An aspartate near the N-terminus of the target, a protein-tyrosine-phosphatase from Planctomycetota, sits in a loop against the heavy-chain CDR-H3 of the starting antibody Fv.

Target: MAADAVCALFVCEGNRHRSPTAEKLYSATPGVAARSAGLSSLARVELTEELLAWADVVFVMEARLEKLVRRRFVLGEKRLICLKIPDDYQFMQPELITVLTERLVPHLGEPK

Starting design: VH: EVTLKESGPALVKPTQTLTLTCTFSGFSFDIFLIVFGWIRQPPGKALEWLANIRNARRKAYNPSLKNRLTISKDTSKNQVVLTMTNMDPVDTATYYCARVLRGSLAVWGQGTMVTVSS VL: DIQMTQSPSSLSASVGDRVTITCLASEDIRNYLAWYQQKPGKAPKLLIYAADNLESGVPSRFSGSGSGTDYTLTISSLQPEDFATYYCQQGATPYITFGGGTKVEIK

The predicted pose of the binder on its target:
């Protein structure tokens, strides 16, 4: 892993649309290792203490989800950022890619 | 733009612990995600990397110096701190802090000279 | 630990000459290779990042090339202000390492 590589974890409810889109958007980006998870017990990949430990920064899609993460886990100094992206999109939907890019570029740079 | 300035003692006695502080400013990025590094250069010699830090869980140390180095970052004070134990005259060098970006050292401080002698 | 072998250790050239400096890595560094210029009494200055990307404000006579383990810095037409020591550096792992440096003297 490169000297300044960042481990980015994207979190939505079900890990079906928003967070997997963000993961794929950054999957080939130099200097970013991307993973995703969901807070629902029925999520495709459920958020765990192990995934949080791996992450340098956690991006949650909604303020409600941010509150849940902070309540369920001990974050310490871990960086947690809310993107404010509603559950209105499908996996890889062009409009979702656009809004994800706009809100992630200030933190992770342009995706590849 | 991030700017960087090193501070610390100019003179250290052998066996003492060196503490260097890098103060950074010019926030245009998420400072929690920025990687900082320390590099030294003995007079007339090559550059030697010492340590990098993103956060408390993401640190790296030069393997030959690992047991002597500790790096920390305090974003509330805009500081990165390096300590190096058991100083010896061979550790006499100019010490630099730098921002690590795209695998390289994009922004450097001016450097601070540390002399180790009795 | 990735070892960086830089050559030559020094060279002398005339203004206008084409100068090349070589850096060999002990293993594939996937283009995570930077070049620095350092003048006496000053901090190093980044010239090239990611093997062949020119840092903003660096004159176009500087260029980088190479891949895998073999990398080259080229100065297409040496200028008097290019008198300096040059370093390569790999950032392909968490453990940064530098080449030994190349001192460029202008005749």
């Amino acid at each position: 892993m490169a000297a300044d590589a960042v481990c980015a974890l994207f979190v939505c409810e079900g890990n079906r649309h928003r967070s997997p889109t963000a993961e794929k958007l950054y999957s080939a980006t130099p200097g970013v290792a991307a993973r995703s998870a969901g807070l629902s017990s029925l999520a495709r990949v459920e958020l765990t203490e192990e995934l949080l430990a791996w992450a340098d920064v956690v991006f949650v899609m909604e303020a409600r989800l941010e509150k849940l993460v902070r309540r369920r886990f001990v974050l310490g100094e871990k960086r947690l950022i809310c993107l404010k992206i509603p559950d209105d999109y499908q996996f890889m939907q062009p409009e979702l890619i656009t809004v994800l890019t706009e809100r992630l570029v200030p933190h992770l740079g342009e995706p590849k | 733009e991030v700017t960087l300035k090193e501070s610390g003692p100019a003179l250290v006695k052998p066996t003492q612990t060196l503490t260097l502080t890098c103060t950074f400013s010019g926030f245009s990025f998420d400072i929690f995600l920025i990687v900082f590094g320390w590099i030294r250069q003995p007079p007339g010699k090559a550059l030697e990397w010492l340590a990098n830090i993103r956060n408390a869980r993401r640190k790296a140390y030069n393997p030959s110096l690992k047991n002597r180095l500790t790096i920390s970052k305090d974003t509330s004070k805009n500081q990165v701190v390096l300590t190096m134990t058991n100083m010896d005259p061979v550790d006499t060098a100019t010490y630099y802090c730098a921002r690590v970006l795209r695998g390289s050292l994009a922004v450097w401080g001016q450097g601070t000279m540390v002399t180790v002698s009795s | 630990d990735i070892q960086m072998t830089q050559s030559p250790s020094s060279l002398s050239a005339s203004v206008g000459d084409r100068v090349t400096i070589t850096c060999l890595a002990s293993e594939d560094i996937r283009n995570y290779l930077a070049w620095y210029q350092q003048k006496p009494g000053k901090a190093p200055k980044l010239l090239i990042y990611a093997a062949d990307n020119l840092e903003s404000g660096v004159p176009s006579r500087f260029s980088g090339s190479g891949s895998g383990t073999d990398y080259t810095l080229t100065i297409s037409s040496l200028q008097p202000e290019d008198f300096a020591t040059y370093y390569c550096q790999q950032g392909a792992t968490p453990y940064i390492t530098f080449g030994g440096g190349t001192k460029v003297e202008i005749k």

All structures here are computed, so every binding effect is a prediction, not a measurement. Numbering runs sequentially along each chain and follows no antibody scheme.

## Mutant 1

Heavy-chain V100 rests against target D4, and light-chain Y32 against target A2. Assume V100S and Y32I are introduced. Is binding predicted to drop?

No, it is predicted to rise sharply, and this becomes the working design. S100 and the heavy-chain L101 backbone now hydrogen-bond to target D4, while I32 touches target M1 and A2. A hydroxyl probably suits the carboxylate better than valine does, though neither substitution is tested alone.

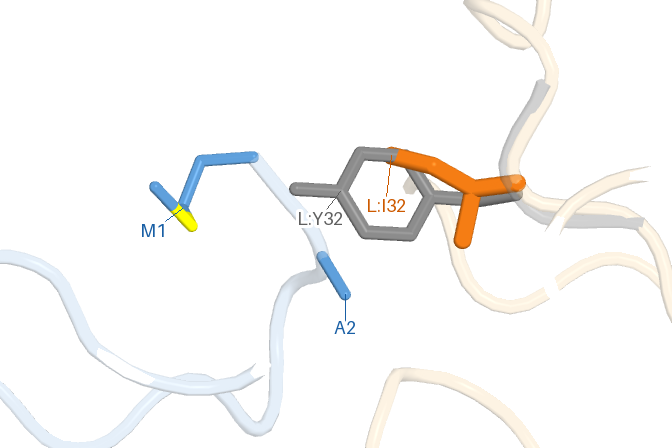
Light-chain Y32I near target M1 and A2, old binder overlaid on the new pose, with the old side chain gray, the new orange and the target blue. In every panel, a dashed line is a polar contact in that particular model; the text goes by what most predictions agree on, which may be fewer bonds.

## Mutant 2

Heavy-chain D30 forms a salt bridge with target R79, L33 lies against target D56 and V57, and S100 bonds to target D4. Do D30Y, L33P and S100K compromise recognition?

Yes, predicted recognition suffers greatly. No reliable pose emerges, but losing a charge pair, a hydrophobic contact and a hydroxyl together is plausibly too much.

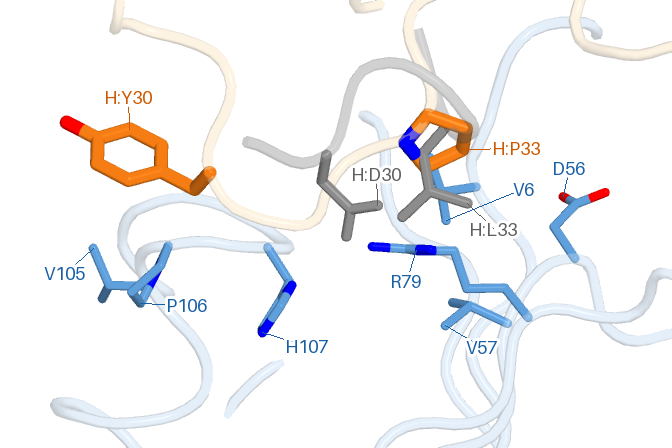
Heavy-chain D30Y and L33P, overlaid on the earlier pose, near target D56, V57 and R79.

## Mutant 3

Heavy-chain L33 touches target D56 and V57, R58 pairs with target D56, and the L101 backbone bonds to target D4. Do L33Q, R58G and L101Y favour binding or disfavour it?

They strongly disfavour predicted binding. The antibody cannot be placed with confidence, perhaps because glutamine is too polar for leucine's place and glycine abolishes a salt bridge.

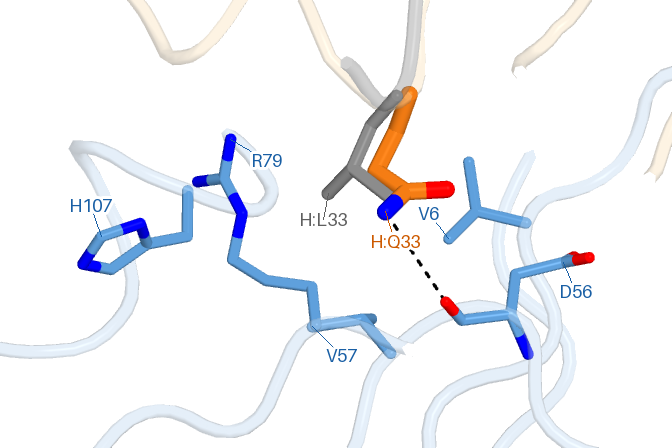
Heavy-chain L33Q near target V6, D56 and V57.

## Mutant 4

Heavy-chain L33 meets target D56 and V57, the heavy-chain G103 backbone bonds to target D4, and light-chain I32 touches target M1 and A2. Assume L33V, G103R and I32L are introduced. Is binding predicted to drop?

Yes, it is predicted to drop steeply, leaving no dependable pose. Arginine may crowd the loop around target D4, and valine may lack leucine's reach.

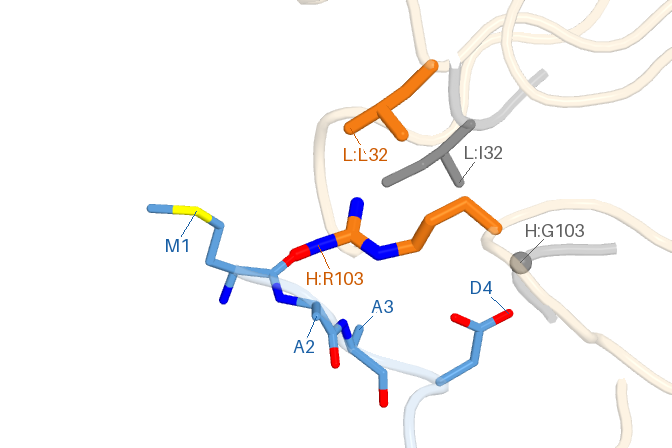
Heavy-chain G103R and light-chain I32L near target M1 through D4.

## Mutant 5

Heavy-chain R57 has no stable partner. The backbones of heavy-chain L101 and R102 bond to target D4, and R102 also touches target P30. Do R57Y, L101K and R102N compromise recognition?

No, predicted recognition improves, and all three are carried forward. Y57 now lies against target E77, and both backbone bonds persist. The added ring contact may explain the gain, but it is not isolated.

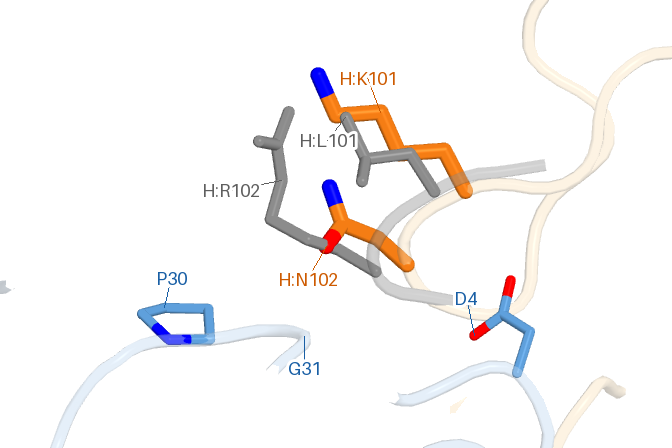
Heavy-chain R102N and L101K near target D4, P30 and G31.

## Mutant 6

Heavy-chain D30 pairs with target R79, and the heavy-chain N102 backbone bonds to target D4. Do D30L and N102K favour binding or disfavour it?

They disfavour modelled binding. K102 keeps the backbone bond, while L30 settles against target H107. That contact may not repay the lost polar interaction.

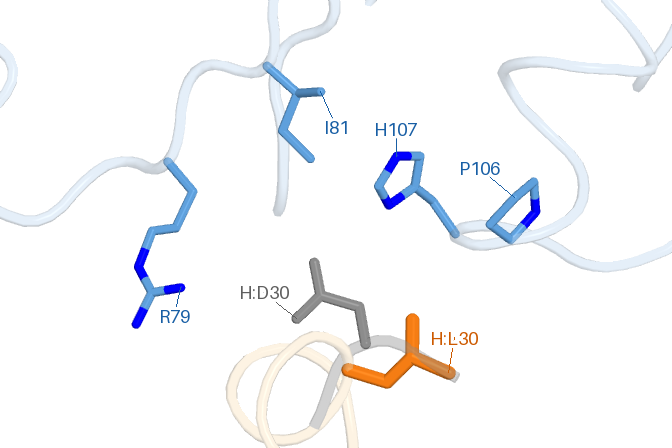
Heavy-chain D30L near target R79 and H107.

## Mutant 7

Heavy-chain F29 contacts target G109, while heavy-chain S104 and light-chain A92 only graze target D4 and A3, respectively. Assume F29P, S104A and A92F are introduced. Is binding predicted to drop?

No, it is predicted to stay about level, and the working design stands. P29 makes no lasting contact, A104 and F92 only skim the target, and two light-chain residues release target M1. These interactions seem peripheral.

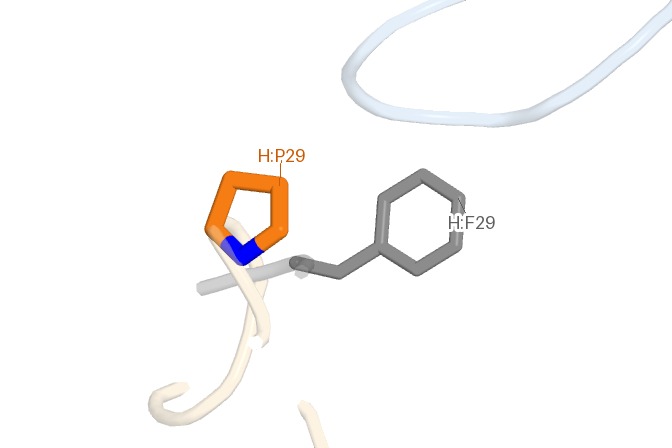
Heavy-chain F29P, old binder overlaid on the new pose, with no target residue near enough to draw.

## Mutant 8

Heavy-chain L33 nestles among target V6, D56 and V57. Does L33A favour binding or disfavour it?

It strongly disfavours predicted binding. A33 reaches only target V6, and light-chain R30 loses its bond to target M1. This lone substitution shows that the leucine matters, probably because it fills the space beside two hydrophobic valines.

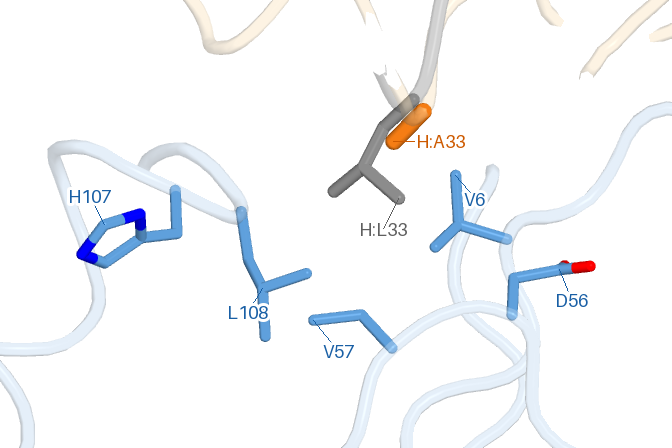
Heavy-chain L33A near target V6, D56 and V57.

## Mutant 9

Heavy-chain F29 touches target G109, D30 pairs with target R79, and the K101 backbone bonds to target D4. Do F29S, D30S and K101I compromise recognition?

Yes, predicted recognition weakens. Both serines bond to the target P106 backbone, S30 also engages target H107, and I101 keeps the backbone bond. These gains may not offset losing the aromatic contact, the salt bridge and a bond from heavy-chain R58 to target A53.

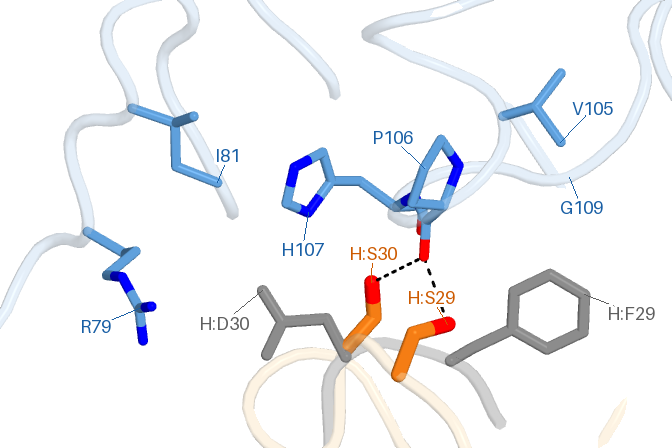
Heavy-chain D30S and F29S near target R79, P106, H107 and G109.

## Mutant 10

Heavy-chain D30 pairs with target R79, Y57 leans on target E77, and the N102 backbone bonds to target D4. Assume D30W, Y57K and N102Y are introduced. Is binding predicted to drop?

Yes, it is predicted to drop. W30 engages target P106 and H107, and Y102 adds contact with target P30 and G31. However, K57 finds no steady partner, the R79 salt bridge disappears, and heavy-chain R58 loses its bonds to the target backbone. The losses apparently outweigh the additions.

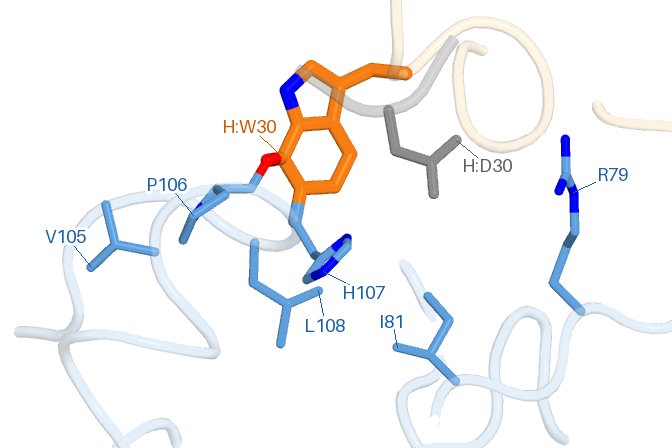
Heavy-chain D30W near target R79, P106 and H107.

## Mutant 11

Heavy-chain D30 pairs with target R79, the heavy-chain G103 backbone bonds to target D4, and light-chain T93 brushes target A3. Do D30Y, G103W and T93V compromise recognition?

Yes, predicted recognition is severely compromised. Without a trustworthy pose the cause is uncertain, though tryptophan may not fit where glycine approaches the aspartate.

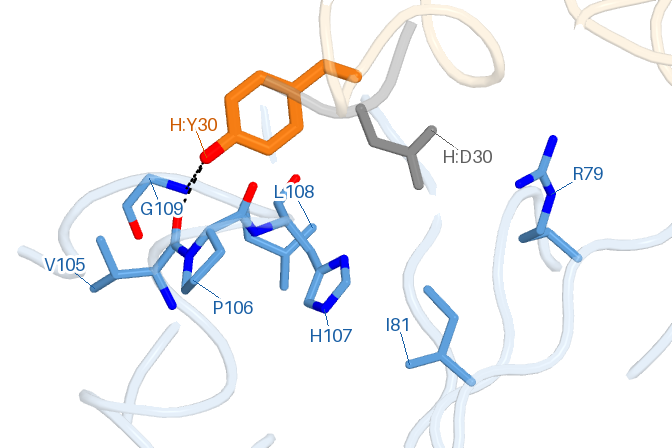
Heavy-chain D30Y near target R79, P106 and H107.

## Mutant 12

Heavy-chain D30 pairs with target R79, while heavy-chain A56 and light-chain A92 scarcely reach target E77 and A3, respectively. Do D30N, A56V and A92F favour binding or disfavour it?

They favour predicted binding and join the working design. N30 bonds to the backbone of target P106 and H107, V56 rests against target E77, and F92 stays marginal. Serine makes similar bonds in the weaker mutant 9, so those bonds alone do not explain the gain. Valine's extra bulk may contribute.

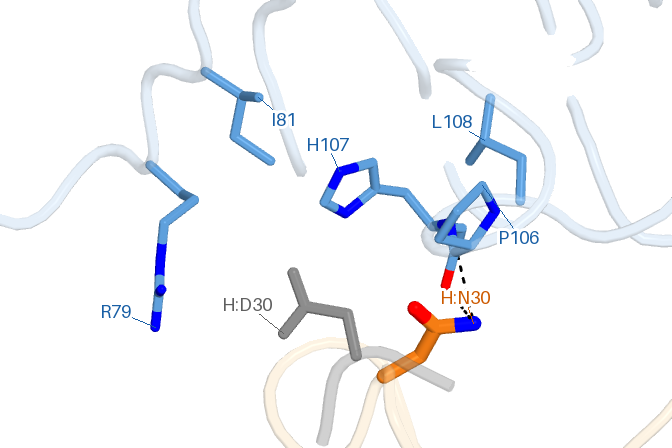
Heavy-chain D30N near target R79, P106 and H107.

## Mutant 13

The heavy-chain G103 backbone bonds to target D4, and light-chain F92 skims target M1 through A3. Assume G103K and F92L are introduced. Is binding predicted to drop?

Yes, it is predicted to plunge, and no convincing pose is found. Since F92 touches so little, replacing the glycine is the likelier cause.

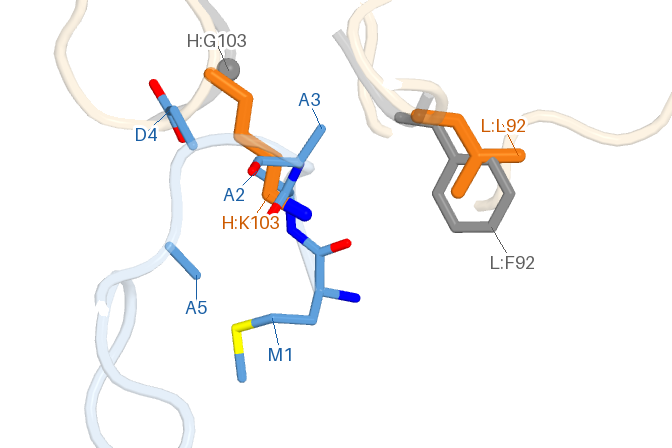
Heavy-chain G103K and light-chain F92L, overlaid on the earlier pose, near target M1 through A5.

## Mutant 14

Heavy-chain F32 lies against target V57 and R79. Does F32Y compromise recognition?

No, predicted recognition improves, and the substitution is kept. Y32 preserves both contacts and hydrogen-bonds to target H107, which heavy-chain F29 now touches too. The hydroxyl seems to add a polar link without disturbing the ring's fit.

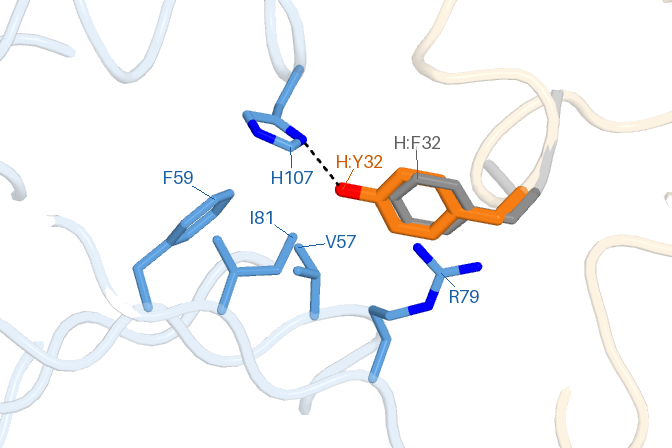
Heavy-chain F32Y near target V57, R79 and H107.

## Mutant 15

Heavy-chain F29 touches target P106 and H107, Y57 contacts and bonds to target E77, and the G103 backbone bonds to target D4. Do F29T, Y57K and G103N favour binding or disfavour it?

They strongly disfavour computed binding. T29 bonds to target P106, but K57 lets go of target E77. N103 keeps its backbone bond and meets target A2, yet heavy-chain K101 and light-chain G91 lose their bonds to target D4 and A3, respectively. The added side chain may unseat the target's N-terminal loop.

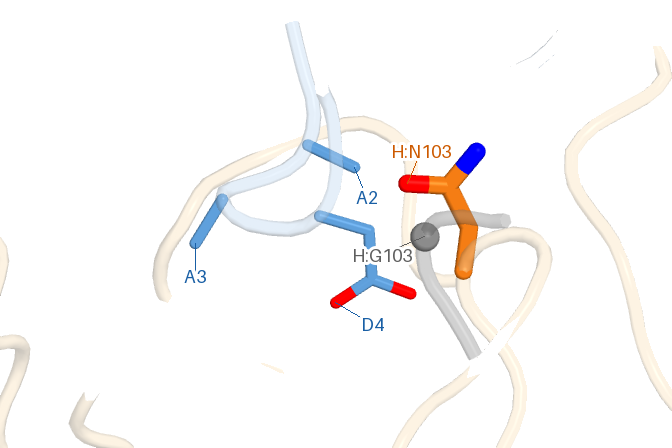
Heavy-chain G103N near target A2, A3 and D4.

## What the target wants

The best design is mutant 14, which also carries the substitutions of mutants 1, 5 and 12. It is predicted to bind far better than the start, with a confidently modelled interface.

Final design: VH: EVTLKESGPALVKPTQTLTLTCTFSGFSFNIYLIVFGWIRQPPGKALEWLANIRNVYRKAYNPSLKNRLTISKDTSKNQVVLTMTNMDPVDTATYYCARSKNGSLAVWGQGTMVTVSS VL: DIQMTQSPSSLSASVGDRVTITCLASEDIRNILAWYQQKPGKAPKLLIYAADNLESGVPSRFSGSGSGTDYTLTISSLQPEDFATYYCQQGFTPYITFGGGTKVEIK

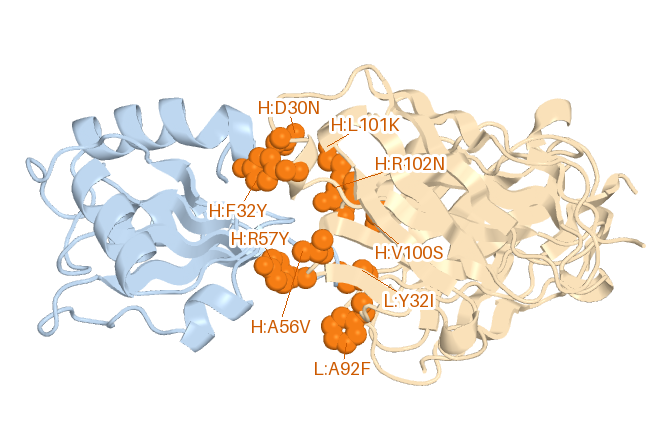
The final complex, target pale blue and antibody pale orange, with side chains that differ from the start as orange spheres.

The predictions favour surrounding target D4 with hydrogen bonds, from a small hydroxyl side chain at heavy-chain 100 and the backbone of 101 to 103, while light-chain I32, G91 and P94 hold target A2 and A3. They favour hydrophobic leucine at heavy-chain 33 against target V6 and V57, and tyrosine at heavy-chain 32 to reach target H107, the two choices tested singly.

Heavy-chain R54 and R58 supply positive charge for target D56, although R54 is never varied. With less certain credit, the predictions also favour polar heavy-chain N30 beside target H107, and heavy-chain V56 and Y57 against target E77.

They argue against shortening heavy-chain L33, placing lysine at heavy-chain 57, or replacing heavy-chain G103. Every mutant lacking that glycine fares far worse, though each also carries other substitutions.